User: How does a minibinder grip a site that combines greasy side chains, charged groups and a strand edge offering backbone hydrogen bonds? The target is a bacterial GIY-YIG nuclease family protein.

Target sequence: MKGIYLITDRSNGKKYVGSAYGDYGVWSRWAIYAGTGHGFNDELTKLIAEKGVQHARDFFSFTLLEYRTMRVDDADIIRRESYWKEVLLSRGQFGYNLN

Starting binder: NIEIVDADEAAQMIDDFVENEIDTSTAAEQDAFMDEVLAELAGDDPNVVFSEAITVNQADAEGGSVRGMFLLFLLQFRQILPRIFRKLRRRRQ

In silico complex, binder last:
Amino acid sequence: MKGIYLITDRSNGKKYVGSAYGDYGVWSRWAIYAGTGHGFNDELTKLIAEKGVQHARDFFSFTLLEYRTMRVDDADIIRRESYWKEVLLSRGQFGYNLN
Amino acid sequence: NIEIVDADEAAQMIDDFVENEIDTSTAAEQDAFMDEVLAELAGDDPNVVFSEAITVNQADAEGGSVRGMFLLFLLQFRQILPRIFRKLRRRRQ
Repeated sequence: MKGIYLITDRSNGKKYVGSAYGDYGVWSRWAIYAGTGHGFNDELTKLIAEKGVQHARDFFSFTLLEYRTMRVDDADIIRRESYWKEVLLSRGQFGYNLN
Repeated sequence: NIEIVDADEAAQMIDDFVENEIDTSTAAEQDAFMDEVLAELAGDDPNVVFSEAITVNQADAEGGSVRGMFLLFLLQFRQILPRIFRKLRRRRQ
């Protein structure tokens, strides 16, 4: 399924907004985060390098915010991802999004 | 029609079905099963947006694993899953 998701670090309240679109669904994305702690995101990689992968296992909440069938246009998902980044302030001091 | 099931019964039904009836051991298979769930909920409307937020804490999942997270996530669909399971069983006949 395509959608917009939120990772919340419950230790500090910081948020990361991501999305799944194209040929890979939400669970393909979440599998990478669950395995690595950081999903190859630049800011989360720095966090996991400092605190270890167990930090993610202890404190990460995974929230599916909006989800749709695979039939929707990827551009719609990308627009909604940007919306949630703005609403949740994930691009600044309250989140892990660089852009 | 949506069936009302007890939470413990729903968890056992999901566990039994996932263990014995479908393969959801990989993320690709988990996504494929969710495509079936959403297709059933959406019907003929490809533009349906699902916006009721669903949260899973990784700490609550067995071993912090993505499969453990997926099983907890499926409980949010416990009302529709009996219909999905019946549909998937009929395909095997």

Model: The starting model pairs a binder strand with target residues 61 to 64, sets two helices around the target's Trp27, and runs a loop past the target's Tyr67 and Arg71. All structures and binding outcomes here are computed, with no measurements behind them. Each variant mutates the baseline, the best binder so far, and its mutations carry forward only if predicted binding improves.

User: Does binding survive glutamine 58 to arginine and phenylalanine 70 to aspartate intact?

Model: Gln58 rests against target Arg57 and Phe62 and shares a backbone hydrogen bond with target Phe60; Phe70 touches target Trp27. No, predicted binding weakens greatly. Neither replacement keeps a steady contact. Putting a charge in place of an aromatic ring beside tryptophan is plausibly costly, though either mutation could contribute.

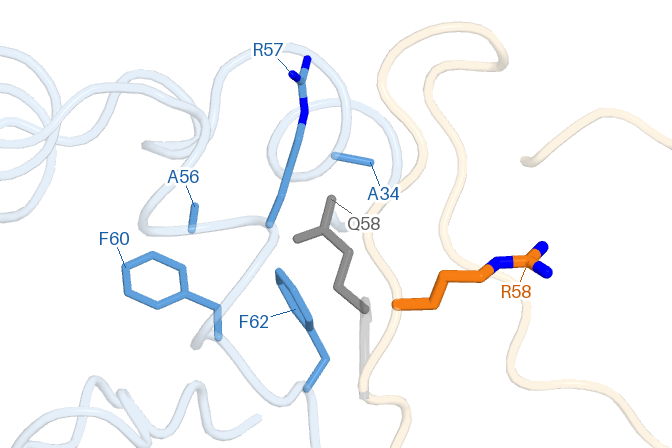
Glutamine 58 (gray) to arginine (orange), with target Arg57, Phe60 and Phe62 in blue. In every panel, a dashed line is a polar contact in that particular model; the text counts only contacts that most of the models share.

User: Would you expect serine 51 to aspartate and glutamine 58 to glutamate to destabilise the complex?

Model: Ser51 grazes target Leu65 and Tyr67, while Gln58 meets target Arg57 and Phe62. Yes, the complex is predicted to be less stable. Glu58 keeps glutamine's contacts, and Asp51 brushes target Leu65 and Glu66. Repulsion from that target glutamate is possible, but the contacts give no clear explanation.

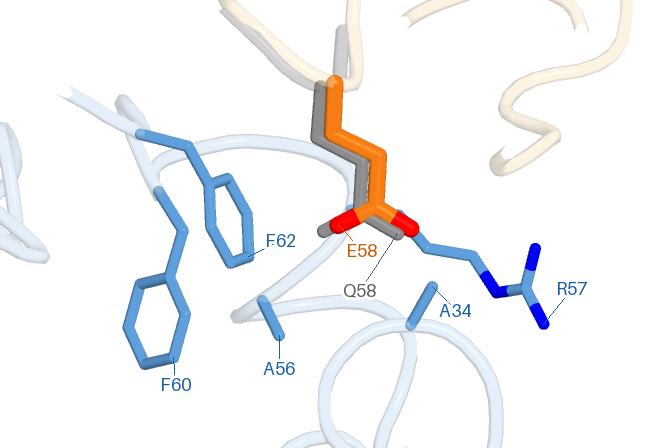
Glutamine 58 to glutamate, beside target Arg57 and Phe62.

User: Consider glutamine 30 to methionine with phenylalanine 50 to leucine. Does that raise, lower or preserve binding?

Model: Gln30 touches target Trp27; Phe50 lies against target Tyr67, their backbones hydrogen-bonded. The pair roughly preserves predicted binding, so neither is adopted. Both replacements keep their partners, although that backbone bond and several neighbouring loop contacts disappear. The mutations may each be neutral, or may cancel.

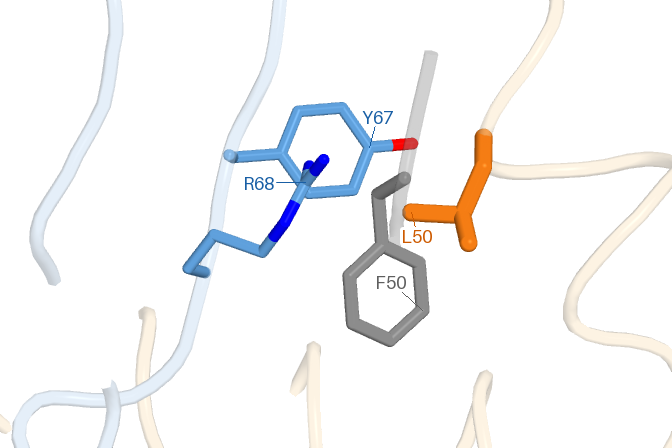
Phenylalanine 50 to leucine, near target Tyr67 and Arg68.

User: Is the effect of phenylalanine 50 to tyrosine and alanine 59 to leucine on affinity positive, negative or null?

Model: Phe50 pairs with target Tyr67; Ala59 touches target Asp58 and bonds to the backbone of target Arg57. The predicted effect is strongly negative. Tyr50 keeps its contacts, but Leu59 moves to target Trp30, Ala34 and Phe62, and the binder's Gln58 loses its backbone bond. The larger side chain may pull this loop out of place.

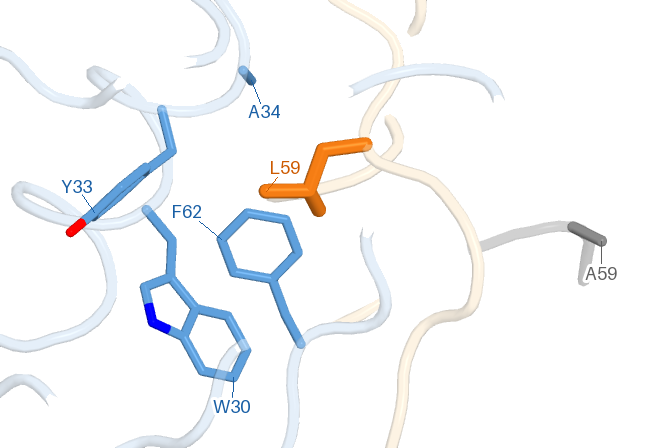
Alanine 59 to leucine near target Trp30, Ala34 and Phe62, with the old binder overlaid on the new pose.

User: After glutamine 58 to arginine and alanine 59 to serine, does binding go down?

Model: The original residues hold the target backbone at Phe60 and Arg57, respectively. Yes, predicted binding goes down. Both bonds survive, while Arg58 adds a hydrogen bond to target Ala34's backbone and Ser59 adds one to target Arg10. However, Arg58 sits close to target Arg57, and repulsion may outweigh those gains.

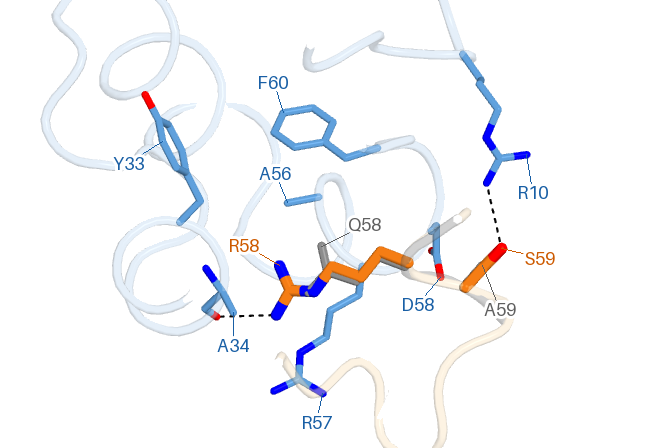
Glutamine 58 to arginine and alanine 59 to serine, among target Arg10, Ala34 and Arg57.

User: Does binding withstand glutamine 30 to methionine together with leucine 75 to lysine?

Model: Gln30, on the second helix, meets target Trp27; Leu75, on the third, has no lasting target contact. Yes, and predicted binding improves, making this the baseline. Met30 stays against the tryptophan, and Lys75 stays off the target. Elsewhere, gains include a hydrogen bond from binder Gly43 to target Arg71. Nonpolar methionine may suit the ring better than an amide, but its earlier pairing gave no gain, so the credit is uncertain.

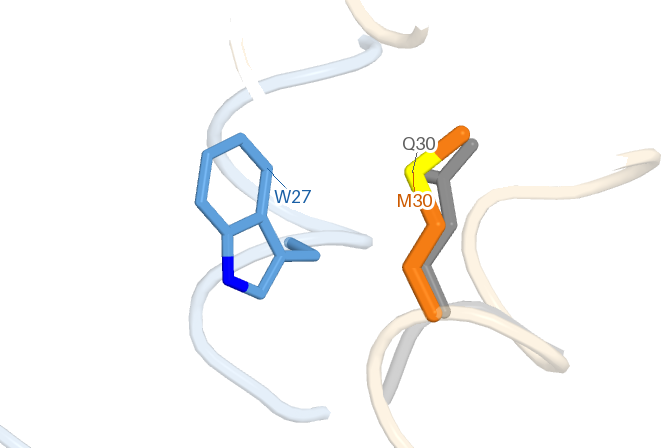
Glutamine 30 to methionine, beside target Trp27.

User: Would leucine 38 to lysine and glutamine 58 to tyrosine destabilise the complex?

Model: Leu38 nestles among target Met1, Tyr67 and Arg68; Gln58 adjoins target Arg57 and Phe62. Yes, the modelled complex is greatly destabilised. Tyr58 additionally reaches target Ala34, but Lys38 leaves target Met1, and the binder's hydrogen bonds to target Tyr67 disappear. Lysine may fit this partly greasy, positively charged patch poorly, though tyrosine's bulk could also matter.

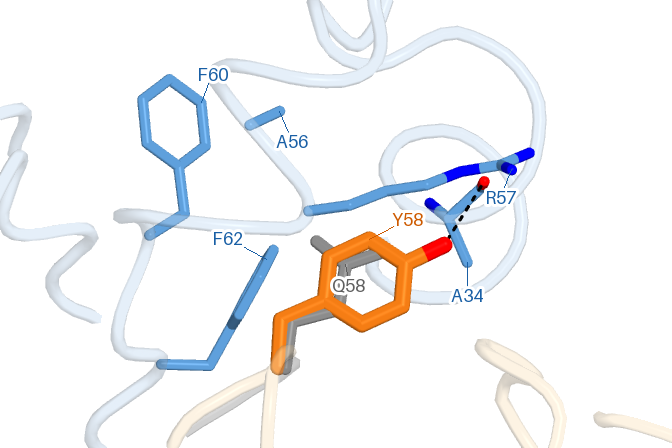
Glutamine 58 to tyrosine, near target Ala34, Arg57 and Phe62.

User: Take proline 46 to glutamate with valine 66 to alanine. Is binding raised, lowered or preserved?

Model: Pro46 leans on target Arg71, and Val66 on target Trp27, Trp30 and Ala31. Predicted binding is lowered. Glu46 only skims the arginine despite its opposite charge, and Ala66 retains just the alanine contact. Lost nonpolar coverage and a looser loop are both plausible causes.

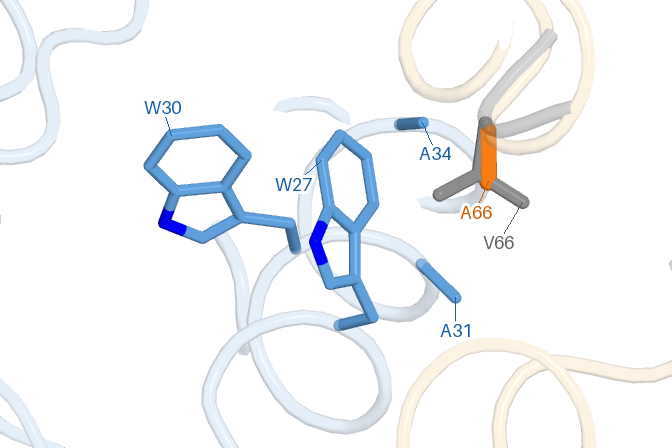
Valine 66 to alanine, facing target Trp27, Trp30 and Ala31.

User: Do aspartate 31 to isoleucine and glycine 64 to tryptophan have a positive, negative or null effect?

Model: Asp31 hydrogen-bonds to the target backbone from Gly25 through Ser28, and to that serine's side chain; Gly64 grazes target Ala34. The effect on computed affinity is strongly negative. Ile31 touches target Trp27 but loses all those bonds. Trp64 finds new partners, including target Tyr33 and Phe62, yet these apparently cannot replace the carboxylate's network.

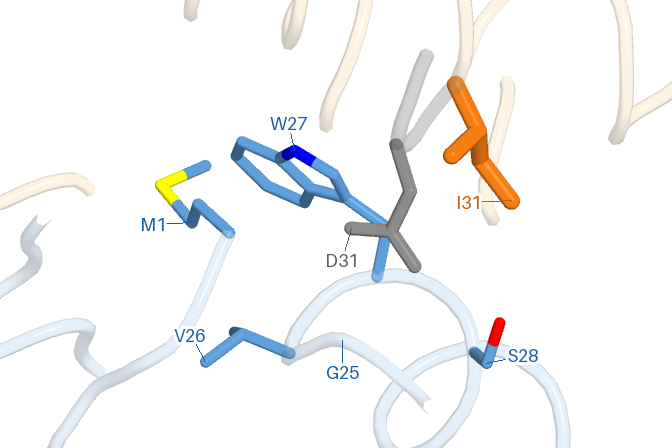
Aspartate 31 to isoleucine, beside target Gly25, Val26, Trp27 and Ser28.

User: With alanine 27 to threonine and valine 66 to lysine, does binding drop?

Model: The binder's Ala27 lightly brushes target Trp27, Ser28 and Ala31; Val66 covers target Trp27, Trp30 and Ala31. Yes, predicted binding drops. Thr27 remains peripheral, while Lys66 loses both tryptophans, suggesting that a compact nonpolar side chain fits better there.

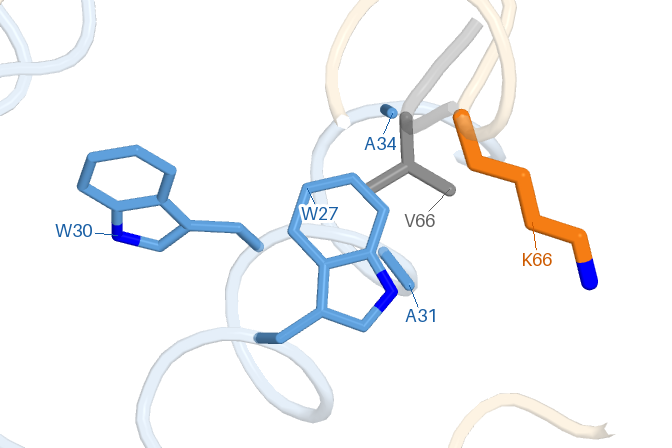
Valine 66 to lysine, near target Trp27, Trp30 and Ala31.

User: Does binding stay intact after aspartate 45 to leucine and phenylalanine 73 to arginine?

Model: Asp45 hardly reaches target Arg71, whereas Phe73 sits against target Trp27 and Leu64. No, predicted binding weakens sharply. Leu45 has no stable partner, and Arg73 keeps only the tryptophan. Charge in this hydrophobic patch is a likely penalty, although the binder's loop also loses contacts.

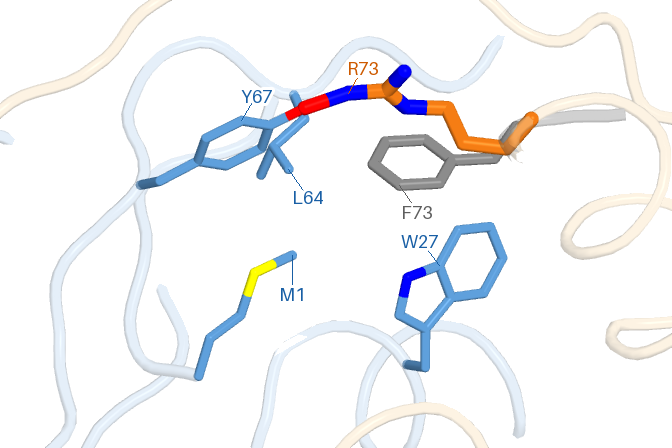
Phenylalanine 73 to arginine, near target Trp27 and Leu64.

User: Should proline 46 to tyrosine and phenylalanine 70 to leucine destabilise the complex?

Model: Pro46 contacts target Arg71, and Phe70 contacts target Trp27. Yes, predicted stability falls. Both replacements keep those partners, but binder Gly43 and Glu52 lose hydrogen bonds to the target. Proline may help shape that loop, and leucine may cover the tryptophan less well.

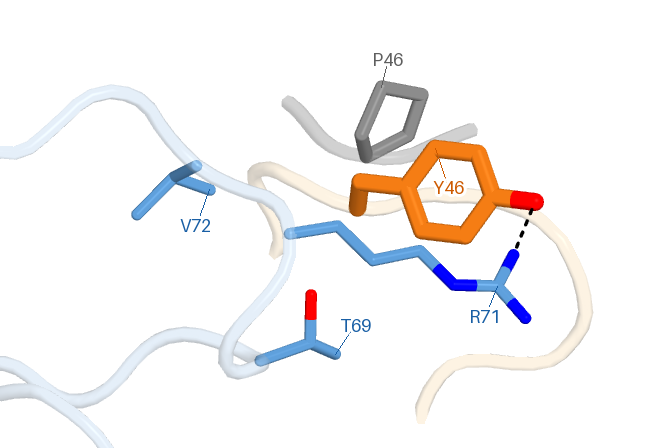
Proline 46 to tyrosine, beside target Thr69, Arg71 and Val72.

User: Consider methionine 34 to isoleucine with glutamine 58 to glutamate. Does binding rise, fall or hold?

Model: Met34 touches target Met1; Gln58 touches target Arg57 and Phe62. Predicted binding holds about level, leaving the baseline unchanged. Both replacements reproduce the old contacts, which suggests that position 34 tolerates another hydrophobic residue.

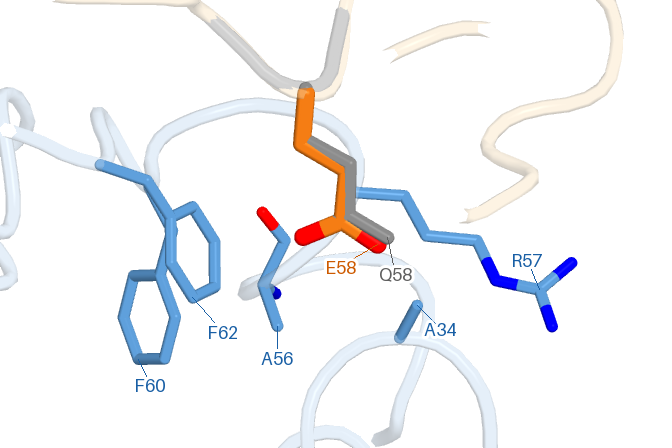
Glutamine 58 to glutamate, with target Arg57, Phe60 and Phe62.

User: Is glycine 43 to glutamine plus valine 56 to tryptophan positive, negative or null for affinity?

Model: Gly43's backbone bonds to target Arg71, and Val56 pairs with target Phe62 along the strand. The prediction is strongly negative. Gln43 loses its contact, while Trp56 keeps the pairing and adds contact with the phenylalanine. Binder Asp44 even gains a salt bridge to target Arg71. The contacts hardly explain so large a loss; loop strain or crowding might.

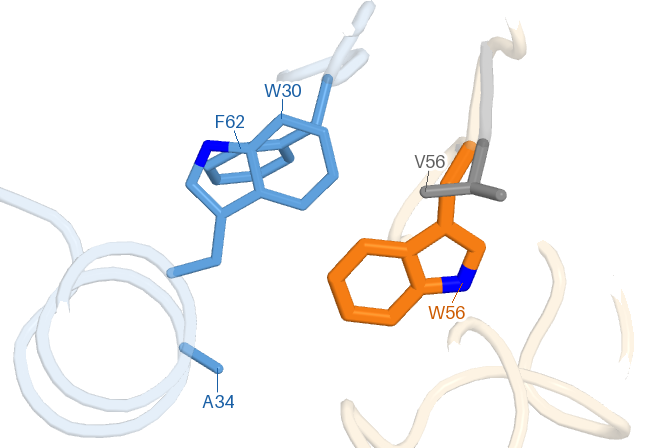
Valine 56 to tryptophan, near target Trp30, Ala34 and Phe62.

User: After asparagine 1 to aspartate and glutamine 58 to glutamate, does binding decline?

Model: Asn1 makes no persistent target contact, and Gln58 lies against target Arg57 and Phe62. Yes, predicted binding declines. Contacts at both positions are unchanged, and small shifts elsewhere leave the cause unclear. No variant with Glu58 has helped so far, despite the neighbouring target arginine.

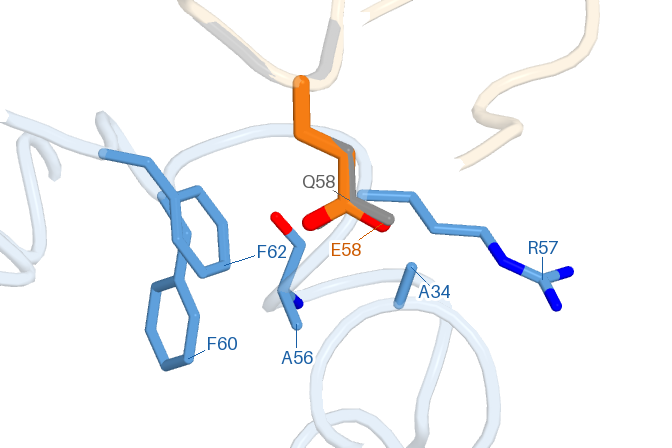
Glutamine 58 to glutamate, alongside target Ala34, Arg57 and Phe62.

User: Does binding survive aspartate 23 to glycine and glutamine 58 to leucine?

Model: Asp23 has no steady target partner; Gln58 meets target Arg57 and Phe62 and bonds to target Phe60's backbone. Yes, and predicted binding improves greatly, so this becomes the baseline. Leu58 keeps those contacts and adds target Ala34, while binder Asp35 switches its hydrogen bond from target Met1 to target Met70. Arginine and tyrosine can also reach that alanine, so leucine's advantage may be its moderate, nonpolar bulk. A contribution from Gly23 cannot be excluded.

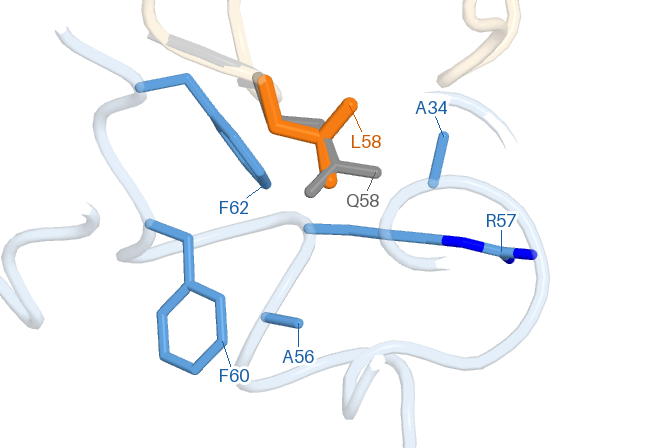
Glutamine 58 to leucine, among target Ala34, Arg57 and Phe62.

User: Would you expect valine 66 to lysine and methionine 69 to alanine to destabilise the complex?

Model: Val66 now touches target Trp27 and Ala31, and Met69 spans target Trp27, Trp30 and Phe62. Yes, the predicted destabilisation is large. Lys66 keeps only target Ala31, and Ala69 scarcely reaches target Trp27. Together they probably leave the aromatic cluster poorly covered.

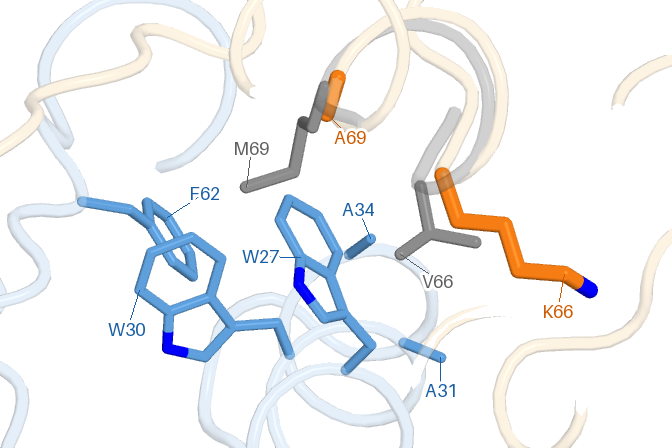
Valine 66 to lysine and methionine 69 to alanine, facing target Trp27, Trp30 and Phe62.

User: Which design comes out best, and what does this target want?

Model: The best carries aspartate 23 to glycine, glutamine 30 to methionine, glutamine 58 to leucine and leucine 75 to lysine. It is predicted to bind far better than the start, with a confidently modelled interface.

Final binder: NIEIVDADEAAQMIDDFVENEIGTSTAAEMDAFMDEVLAELAGDDPNVVFSEAITVNLADAEGGSVRGMFLLFLKQFRQILPRIFRKLRRRRQ

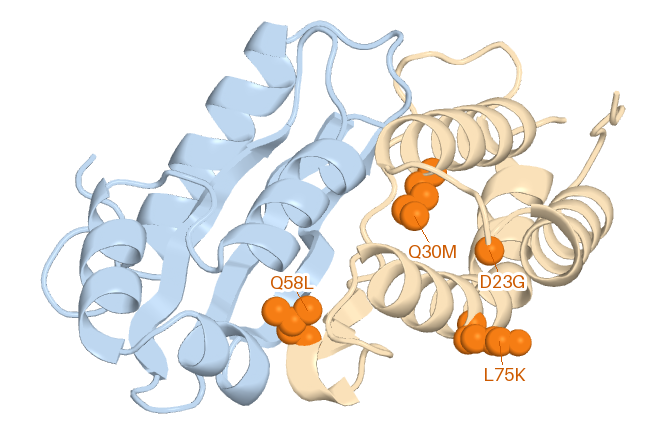
The final complex, with the target pale blue, the binder pale orange and side chains changed from the start as orange spheres.

The predictions favor nonpolar coverage of the target's Trp27 and its surroundings by binder Met30, Val66, Met69, Phe70 and Phe73. They also favor leucine at binder position 38, against target Met1 and Tyr67, and at 58, between target Ala34, Arg57 and Phe62. For polar anchors, they favor keeping the binder's Asp31 against target residues 25 to 28, its backbone pairing along residues 54 to 59, and its Gly43 and Pro46 beside target Arg71.

Because the mutations come in pairs, these individual preferences remain inferences. The predictions argue against charging or shrinking the hydrophobic contact residues, placing positive charge beside target Arg57, and adding bulk at binder positions 56 or 59, even when it creates new contacts.